Mutational analysis of a minibinder against a Chloroflexota molybdopterin oxidoreductase

The target is a molybdopterin oxidoreductase from Chloroflexota, or possibly one domain of it.

Target sequence: MAAEKKHFVCVVCPIGCEIDVVYDGSEIISMEGNKCEKSEEFVRQELIGPMRILTTTVRIQGSRLPVIPVRTDKSVPKRLFPRMMKQLRRIKLQAPVNMLDVVARDVLHTGANIIATRTMLRE

Starting binder sequence: SKELKKKLEKIIEKMIKENPNFDPEGEDFNKAHDELYKVAGKPVFIAMWRDEDGEVEFDVEVDDDDD

Folding the sequences together gives this model.
Amino acid sequence: MAAEKKHFVCVVCPIGCEIDVVYDGSEIISMEGNKCEKSEEFVRQELIGPMRILTTTVRIQGSRLPVIPVRTDKSVPKRLFPRMMKQLRRIKLQAPVNMLDVVARDVLHTGANIIATRTMLRE
Amino acid sequence: SKELKKKLEKIIEKMIKENPNFDPEGEDFNKAHDELYKVAGKPVFIAMWRDEDGEVEFDVEVDDDDD
């Protein structure tokens, strides 16, 4: 567990407070320089990592193409994309696969499923 | 293999640049995948997502031939 320091200029109010924050991940440990009630909320949102839909490819056997497009069915933390990609690279589907079929469930305990974005017929 | 990866990345960059409405979650991703497979002649693993400005970011990996 390593605390980090960061300097912000709050853009929520016309004052433009300069804020020094000590944080660990997305958790604020201490904050100095804030002068308005919304500055903590602003800093917390800037520290929260981005959530995104991941679209990628997974191996498939028995079809014309050797990989099939898939995506997460909801936004997931972007920081997990490398691990998610590594896990998905180990999967090998068997054709046929229909568009929107769930090919993996609850990946990395995110609650997100991986769904096919293309139909792949058996060849 | 690093040269092939860079070539494939340039192709994707061009596809995104030439289509201001490029949709990484839909058919445009499928077209990019098909094009890269055609160029590489072997499996290509693609990932796409949007950055903070809504622009498409991507990663490309080519299956290694260790033979």

All structures and mutational effects described here are predictions of a structural model and have not been checked by experiment.

Step 1. The binder mutation E61Y is predicted to be harmful. Glu61, in the binder's second strand, only grazes target Arg89, whereas the tyrosine lies against both Met85 and Arg89. The salt bridge to target Arg59 also shifts from binder Asp63 to Asp64. Giving up an acid near an arginine may cost more than the ring gains, but the contacts do not settle this. The starting design remains the parent sequence.

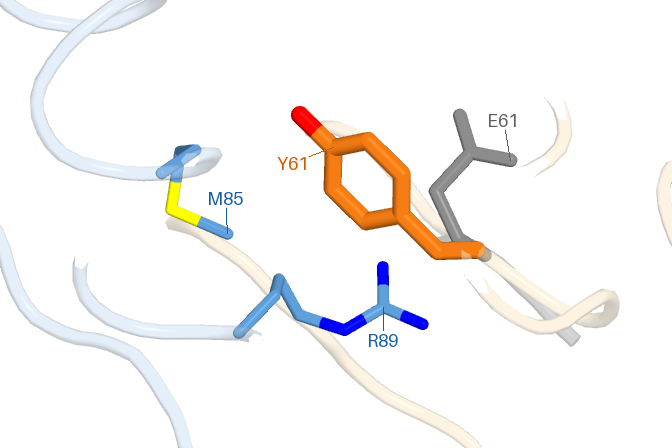
E61Y beside target Met85 and Arg89, with the old side chain in gray, the new one in orange and target residues in blue. In every panel, a dashed line is a polar contact in that particular model; the text goes by what most predictions agree on, which may be fewer bonds.

Step 2. With N30Y, predicted affinity is much lower. Asn30, in the binder's second helix, rests on target Pro69. The tyrosine keeps that contact, reaches target Arg118 and hydrogen-bonds to the backbone of Thr117. These additions do not explain the loss, although a large ring may be hard to accommodate here. The mutation is discarded.

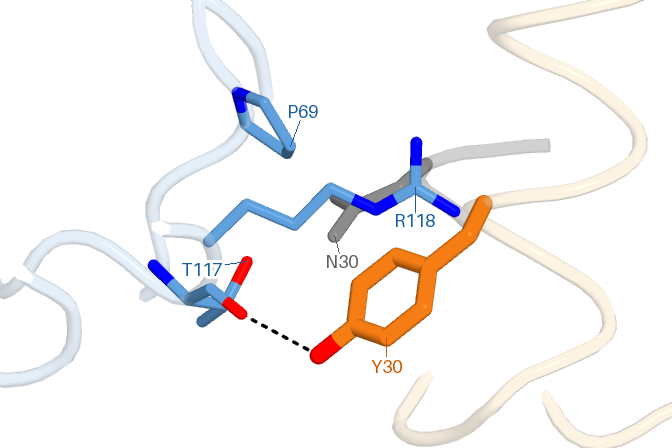
N30Y with target Pro69, Thr117 and Arg118.

Step 3. F29L/V44I makes the modelled interface deteriorate sharply. Phe29, also in the second helix, covers target Thr55, Thr56, Thr57 and Pro69, while leucine reaches only Thr55 and Thr56. Position 44, in the binder's first strand, has only marginal contact with target Thr57 and Val67 as either valine or isoleucine. Binder Glu25 and Met48 gain contacts with target Thr55, but binder His33 leaves Thr57. Poorer filling at position 29 is a plausible cause, though the mutations are not separated. Neither is kept.

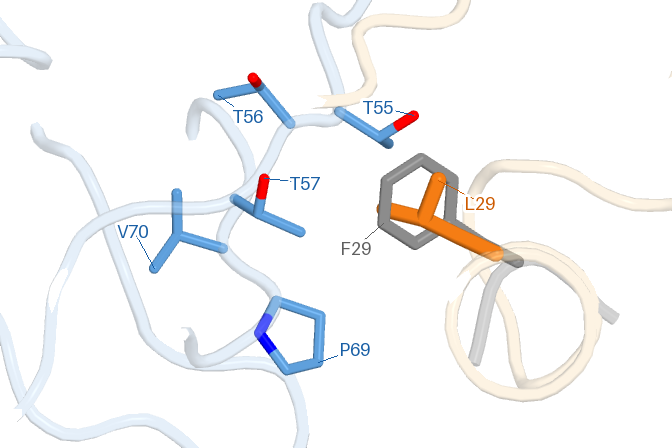
F29L among target Thr55, Thr56, Thr57, Pro69 and Val70.

Step 4. The pair F29Y/D34L is predicted to be very harmful. Tyr29 preserves the phenylalanine's packing and adds hydrogen bonds to the backbone of target Thr56 and Thr57, and binder Val44 gains a backbone hydrogen bond to Thr57. Further along the helix, Leu34 exchanges the aspartate's salt bridge with target Arg118 for contact with Leu65. The penalty could come from the lost charge pair, from burying a hydroxyl, or from both. The parent sequence is unchanged.

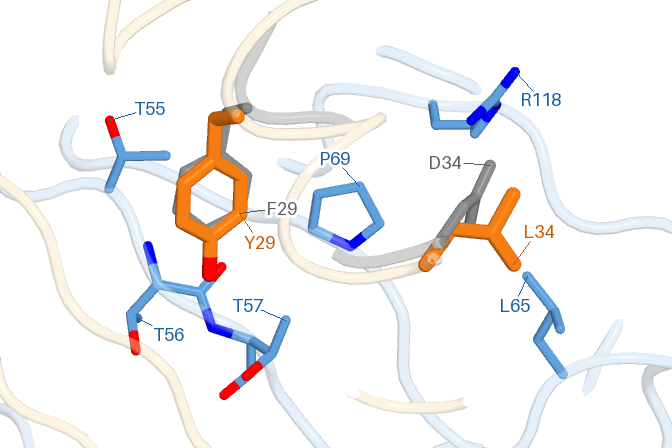
F29Y/D34L with target Thr55, Thr56, Thr57, Leu65, Pro69 and Arg118.

Step 5. M48F lowers predicted affinity. This residue of the binder's first strand pairs with target Thr55 through a backbone hydrogen bond, which survives the change. The losses appear in the helix, where binder Asn30 leaves target Pro69 and binder His33 leaves Thr57. The stiffer, bulkier ring may disturb how the helix sits beside the strand. Met48 stays.

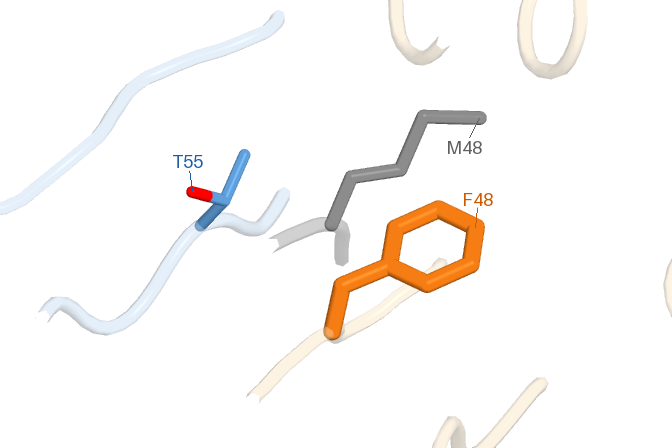
M48F next to target Thr55.

Step 6. On introducing F29Q, the modelled interface deteriorates greatly. Glutamine touches target Thr55 and Pro69 and hydrogen-bonds to Thr117, but gives up the ring's packing on Thr56 and Thr57. Binder Asn30 also loses target Pro69. Because this mutation is made alone, it shows that position 29 is sensitive in its own right, probably because a polar amide cannot replace a broad nonpolar face. It is not retained.

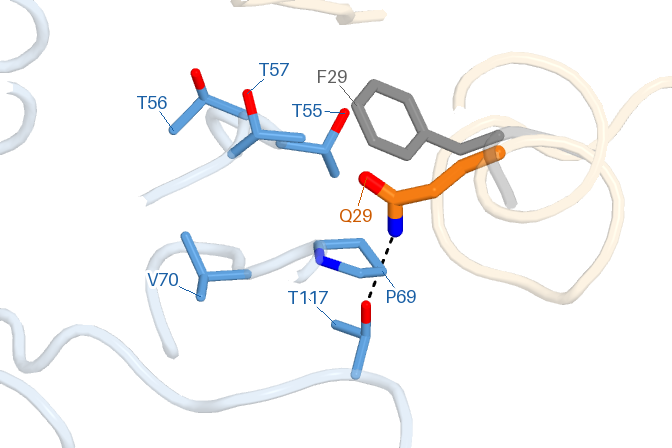
F29Q among target Thr55, Thr56, Thr57, Pro69, Val70 and Thr117.

Step 7. For F29M/V44I, predicted affinity is lower. Met29 contacts target Thr55 and Thr56 but not Thr57 or Pro69, and Ile44 again stays at the margin. Binder Glu25 picks up target Arg71, while binder Asn30 loses Pro69. The drop is smaller than in step 3, which shares V44I, so flexible methionine may adapt to the site better than branched leucine. The pair is dropped.

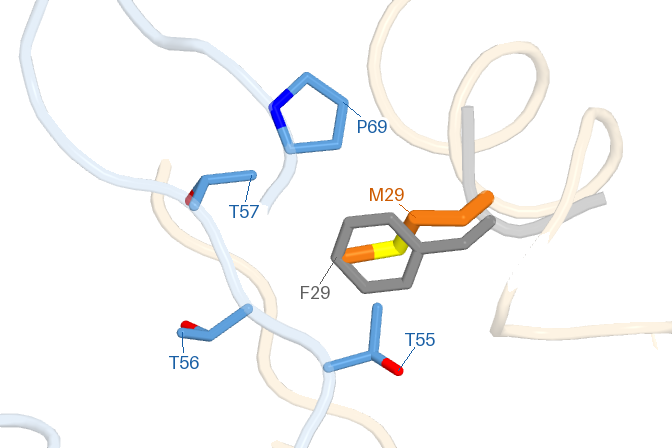
F29M with target Thr55, Thr56, Thr57 and Pro69.

Step 8. H33E is predicted to be helpful. In the binder's second helix, glutamate lies against target Thr57 and Val67 just as histidine does, and binder Asn30 loses its contact with Pro69. No new contact accounts for the gain. One possibility is that a negative charge suits the vicinity of target Arg118, which already pairs with the neighboring binder residue Asp34. This variant becomes the parent sequence.

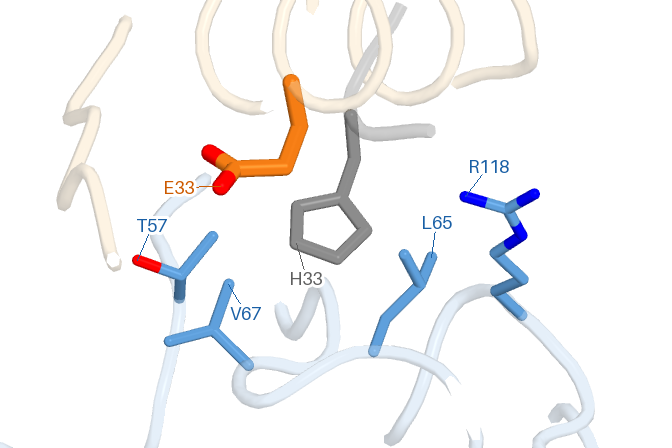
H33E with target Thr57, Leu65, Val67 and Arg118.

Step 9. Predicted affinity is essentially unchanged by I46M/D66H. Position 46, in the binder's first strand, keeps its backbone hydrogen bonds to target Thr56 and Thr57 and adds another to Thr57. Position 66, in the binder's tail, has no lasting target contact in either form. Binder Asn30 regains target Pro69, while binder Ala47 loses Met85. With no net benefit, the H33E variant remains the parent sequence.

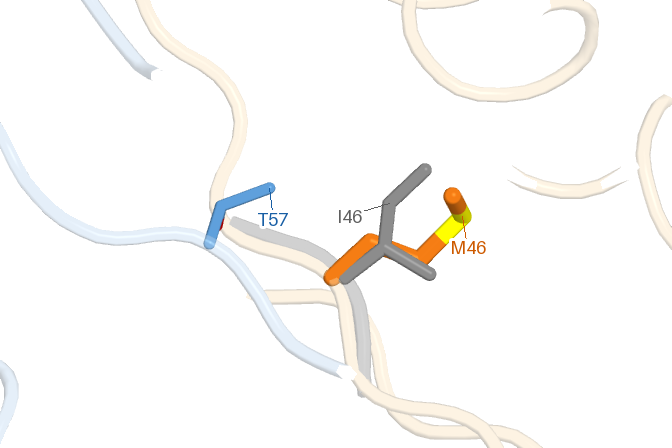
I46M beside target Thr57.

Step 10. The modelled interface deteriorates severely with F29N/A47S. The short, polar Asn29 merely brushes target Thr55 and Pro69. In the first strand, Ser47 keeps the alanine's contact with target Met85 and both touches and hydrogen-bonds to Thr56, but binder Ile46 loses its own backbone bond to Thr56. Removal of the ring is the likelier cause in light of step 6, although the serine may contribute. Both mutations are rejected.

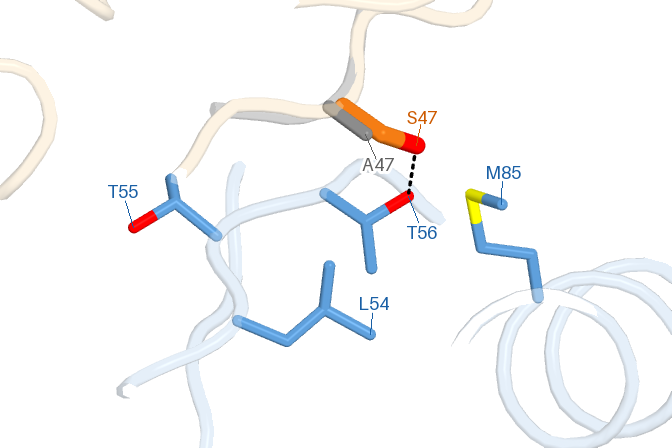
A47S with target Leu54, Thr55, Thr56 and Met85.

Step 11. E52D/D63E is predicted to be harmless, though without benefit. Both mutations alter the length of an acidic side chain in a binder loop. Asp52 forms a salt bridge with target Arg52, which the glutamate scarcely reaches, and Glu63 preserves the bridge to target Arg59. Charge pairs on flexible loops often add little because water competes for them, which may apply here. The parent sequence stands.

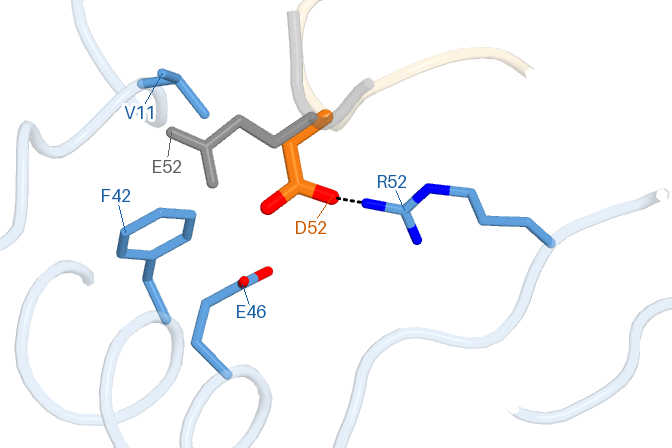
E52D, with the old binder superposed on the new pose, near target Val11, Phe42, Glu46 and Arg52.

Step 12. I46M on its own leaves predicted affinity about the same. As in step 9, Met46 holds the backbone bonds to target Thr56 and Thr57, adds another to Thr57, and is accompanied by renewed contact between binder Asn30 and target Pro69. This position appears to act through its main chain, which either side chain can support. Ile46 is kept.

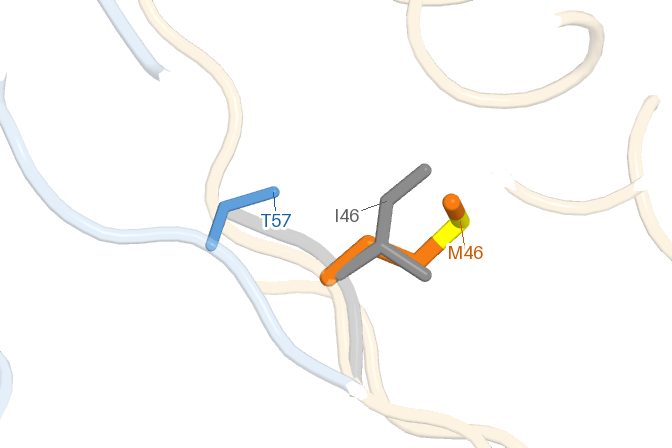
I46M, as a single mutation, beside target Thr57.

Step 13. With I46M/R50F, the modelled interface neither improves nor deteriorates appreciably. Met46 behaves as before, and Phe50, late in the first strand, maintains the arginine's backbone hydrogen bond to target Arg52. Binder Asn30 gains target Pro69 and binder Ala47 gains Thr56. Since I46M alone is neutral, the side chain at position 50 seems to matter little. The pair is not carried forward.

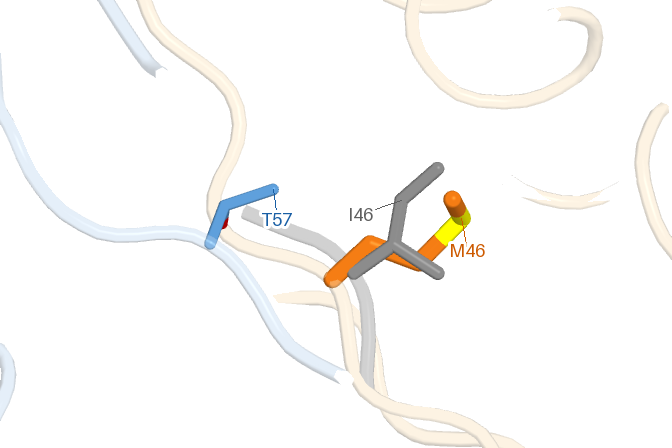
I46M, from the I46M/R50F variant, beside target Thr57.

Step 14. D65E is predicted to be harmless but no improvement. Neither acid makes a persistent target contact from this position in the binder's tail, so a slightly longer side chain presumably has nothing to act on. The parent sequence is unaltered.

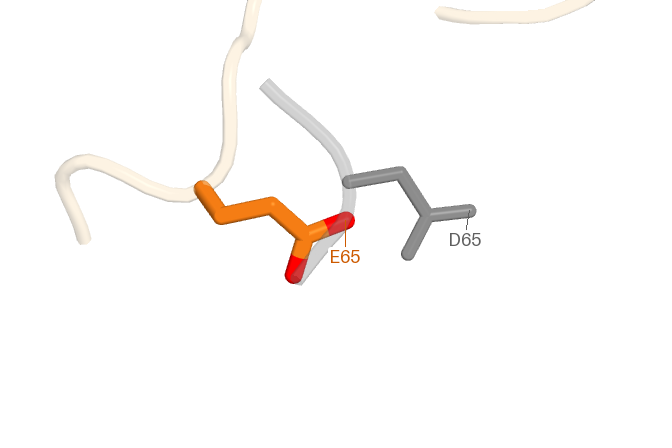
D65E, with the old binder superposed on the new pose and no target residue near enough to be shown.

Step 15. F29I/R50K gives a far lower predicted affinity. Ile29 contacts target Thr55 and Thr56 but falls short of Thr57 and Pro69, and binder Glu33 also loses Thr57. Lys50 keeps the backbone bond to target Arg52. Position 50 tolerates a more drastic change in step 13, so suspicion falls on the isoleucine, which lacks the ring's reach and flat shape. Neither mutation is adopted.

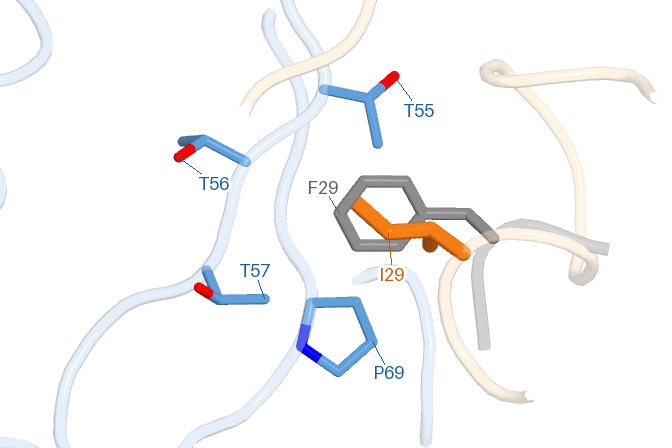
F29I with target Thr55, Thr56, Thr57 and Pro69.

Step 16. The combination F29L/E33M is predicted to be harmful. Leu29 here touches target Thr55 and Pro69 but loses Thr56 and Thr57. Met33 keeps target Thr57 and Val67 and extends to Ile68, Pro69 and Arg118, while binder Pro24 loses its backbone hydrogen bond to Thr55. The methionine's wider packing apparently does not make up for removing the ring and the negative charge, whose separate costs are unknown. The H33E variant remains the parent sequence.

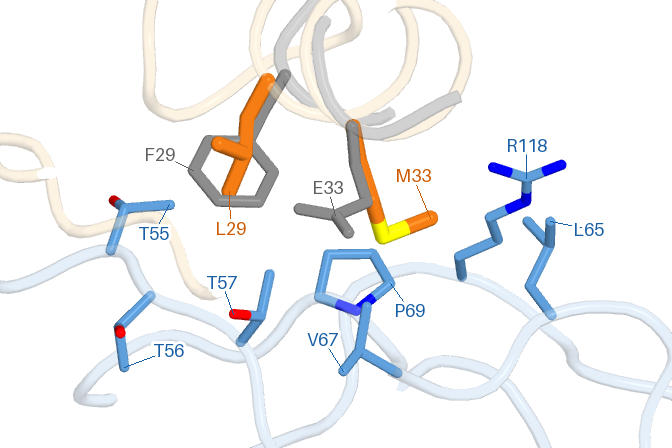
F29L/E33M with target Thr55, Thr56, Thr57, Leu65, Val67, Pro69 and Arg118.

Step 17. With E25H/P43A, the modelled interface improves. In the loop before the second helix, His25 retains contact with target Ile53 and hydrogen-bonds to Thr55, while binder Pro24 loses its bond to that residue. Ala43, just before the first strand, rests on target Pro66 as the proline does. Binder Glu33 leaves target Thr57, meets Leu65 and Pro69, and forms a salt bridge with Arg118. The new hydrogen bond or a less constrained loop could help the helix settle, but neither mutation can be credited alone. Both enter the parent sequence.

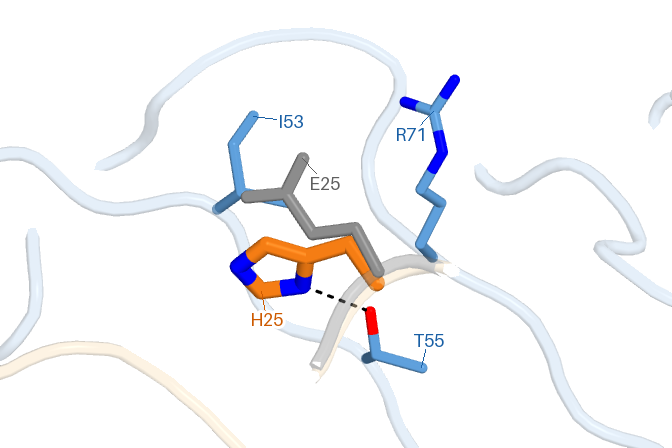
E25H with target Ile53, Thr55 and Arg71.

Step 18. D51T has no appreciable effect on predicted affinity. At the end of the binder's first strand, aspartate and threonine alike only skim target Arg52. The acid forms no salt bridge there, so there is probably little to lose by replacing it. The mutation is not kept.

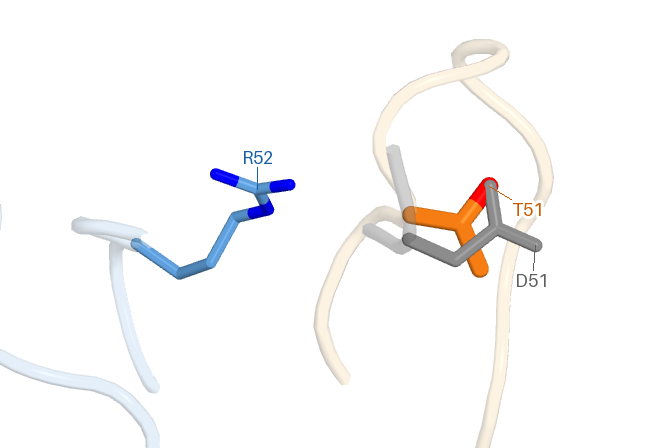
D51T near target Arg52.

The best design is the variant from step 17, which carries E25H/H33E/P43A. Its predicted affinity is much higher than that of the starting design, and its interface is modelled with confidence.

Final binder sequence: SKELKKKLEKIIEKMIKENPNFDPHGEDFNKAEDELYKVAGKAVFIAMWRDEDGEVEFDVEVDDDDD

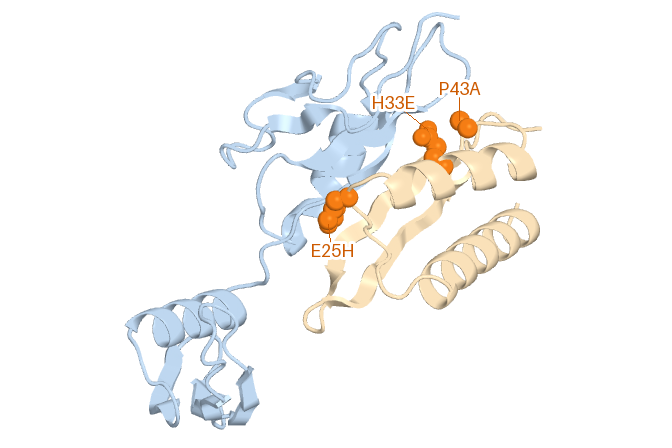
The final complex, with the target in pale blue, the binder in pale orange and side chains that differ from the start as orange spheres.

The predictions favor a binder that pairs a strand with target Thr55 to Thr57 and lays a helix alongside it. Binder residues 46 and 48 provide the main-chain pairing, and residue 50 adds a backbone bond to target Arg52. Side chains are somewhat interchangeable at 46 and 50, but methionine is preferred to phenylalanine at 48. The clearest preference is for phenylalanine at 29, spanning target Thr55, Thr56, Thr57 and Pro69. Every variant lacking it fares worse, although only glutamine is tested alone.

The model also favors acids facing the target's arginines, with binder Glu33 and Asp34 at Arg118, Asp34 also at Arg64, and an acid at 63 for Arg59. His25, against target Ile53 and Thr55, and Ala43, against Pro66, are favored as a pair. Other contacts in the final model are never varied: binder Tyr37 on target Leu65 and Pro66, Phe45 on Arg59, Val67 and Arg89, Trp49 on Lys78 and Phe81, and Glu57 paired with Lys78. The predictions argue against replacing Phe29 or placing larger aromatic residues at 30, 48 or 61, even where this adds contacts, and they show no gain from the changes tried at 51, 52, 65 and 66.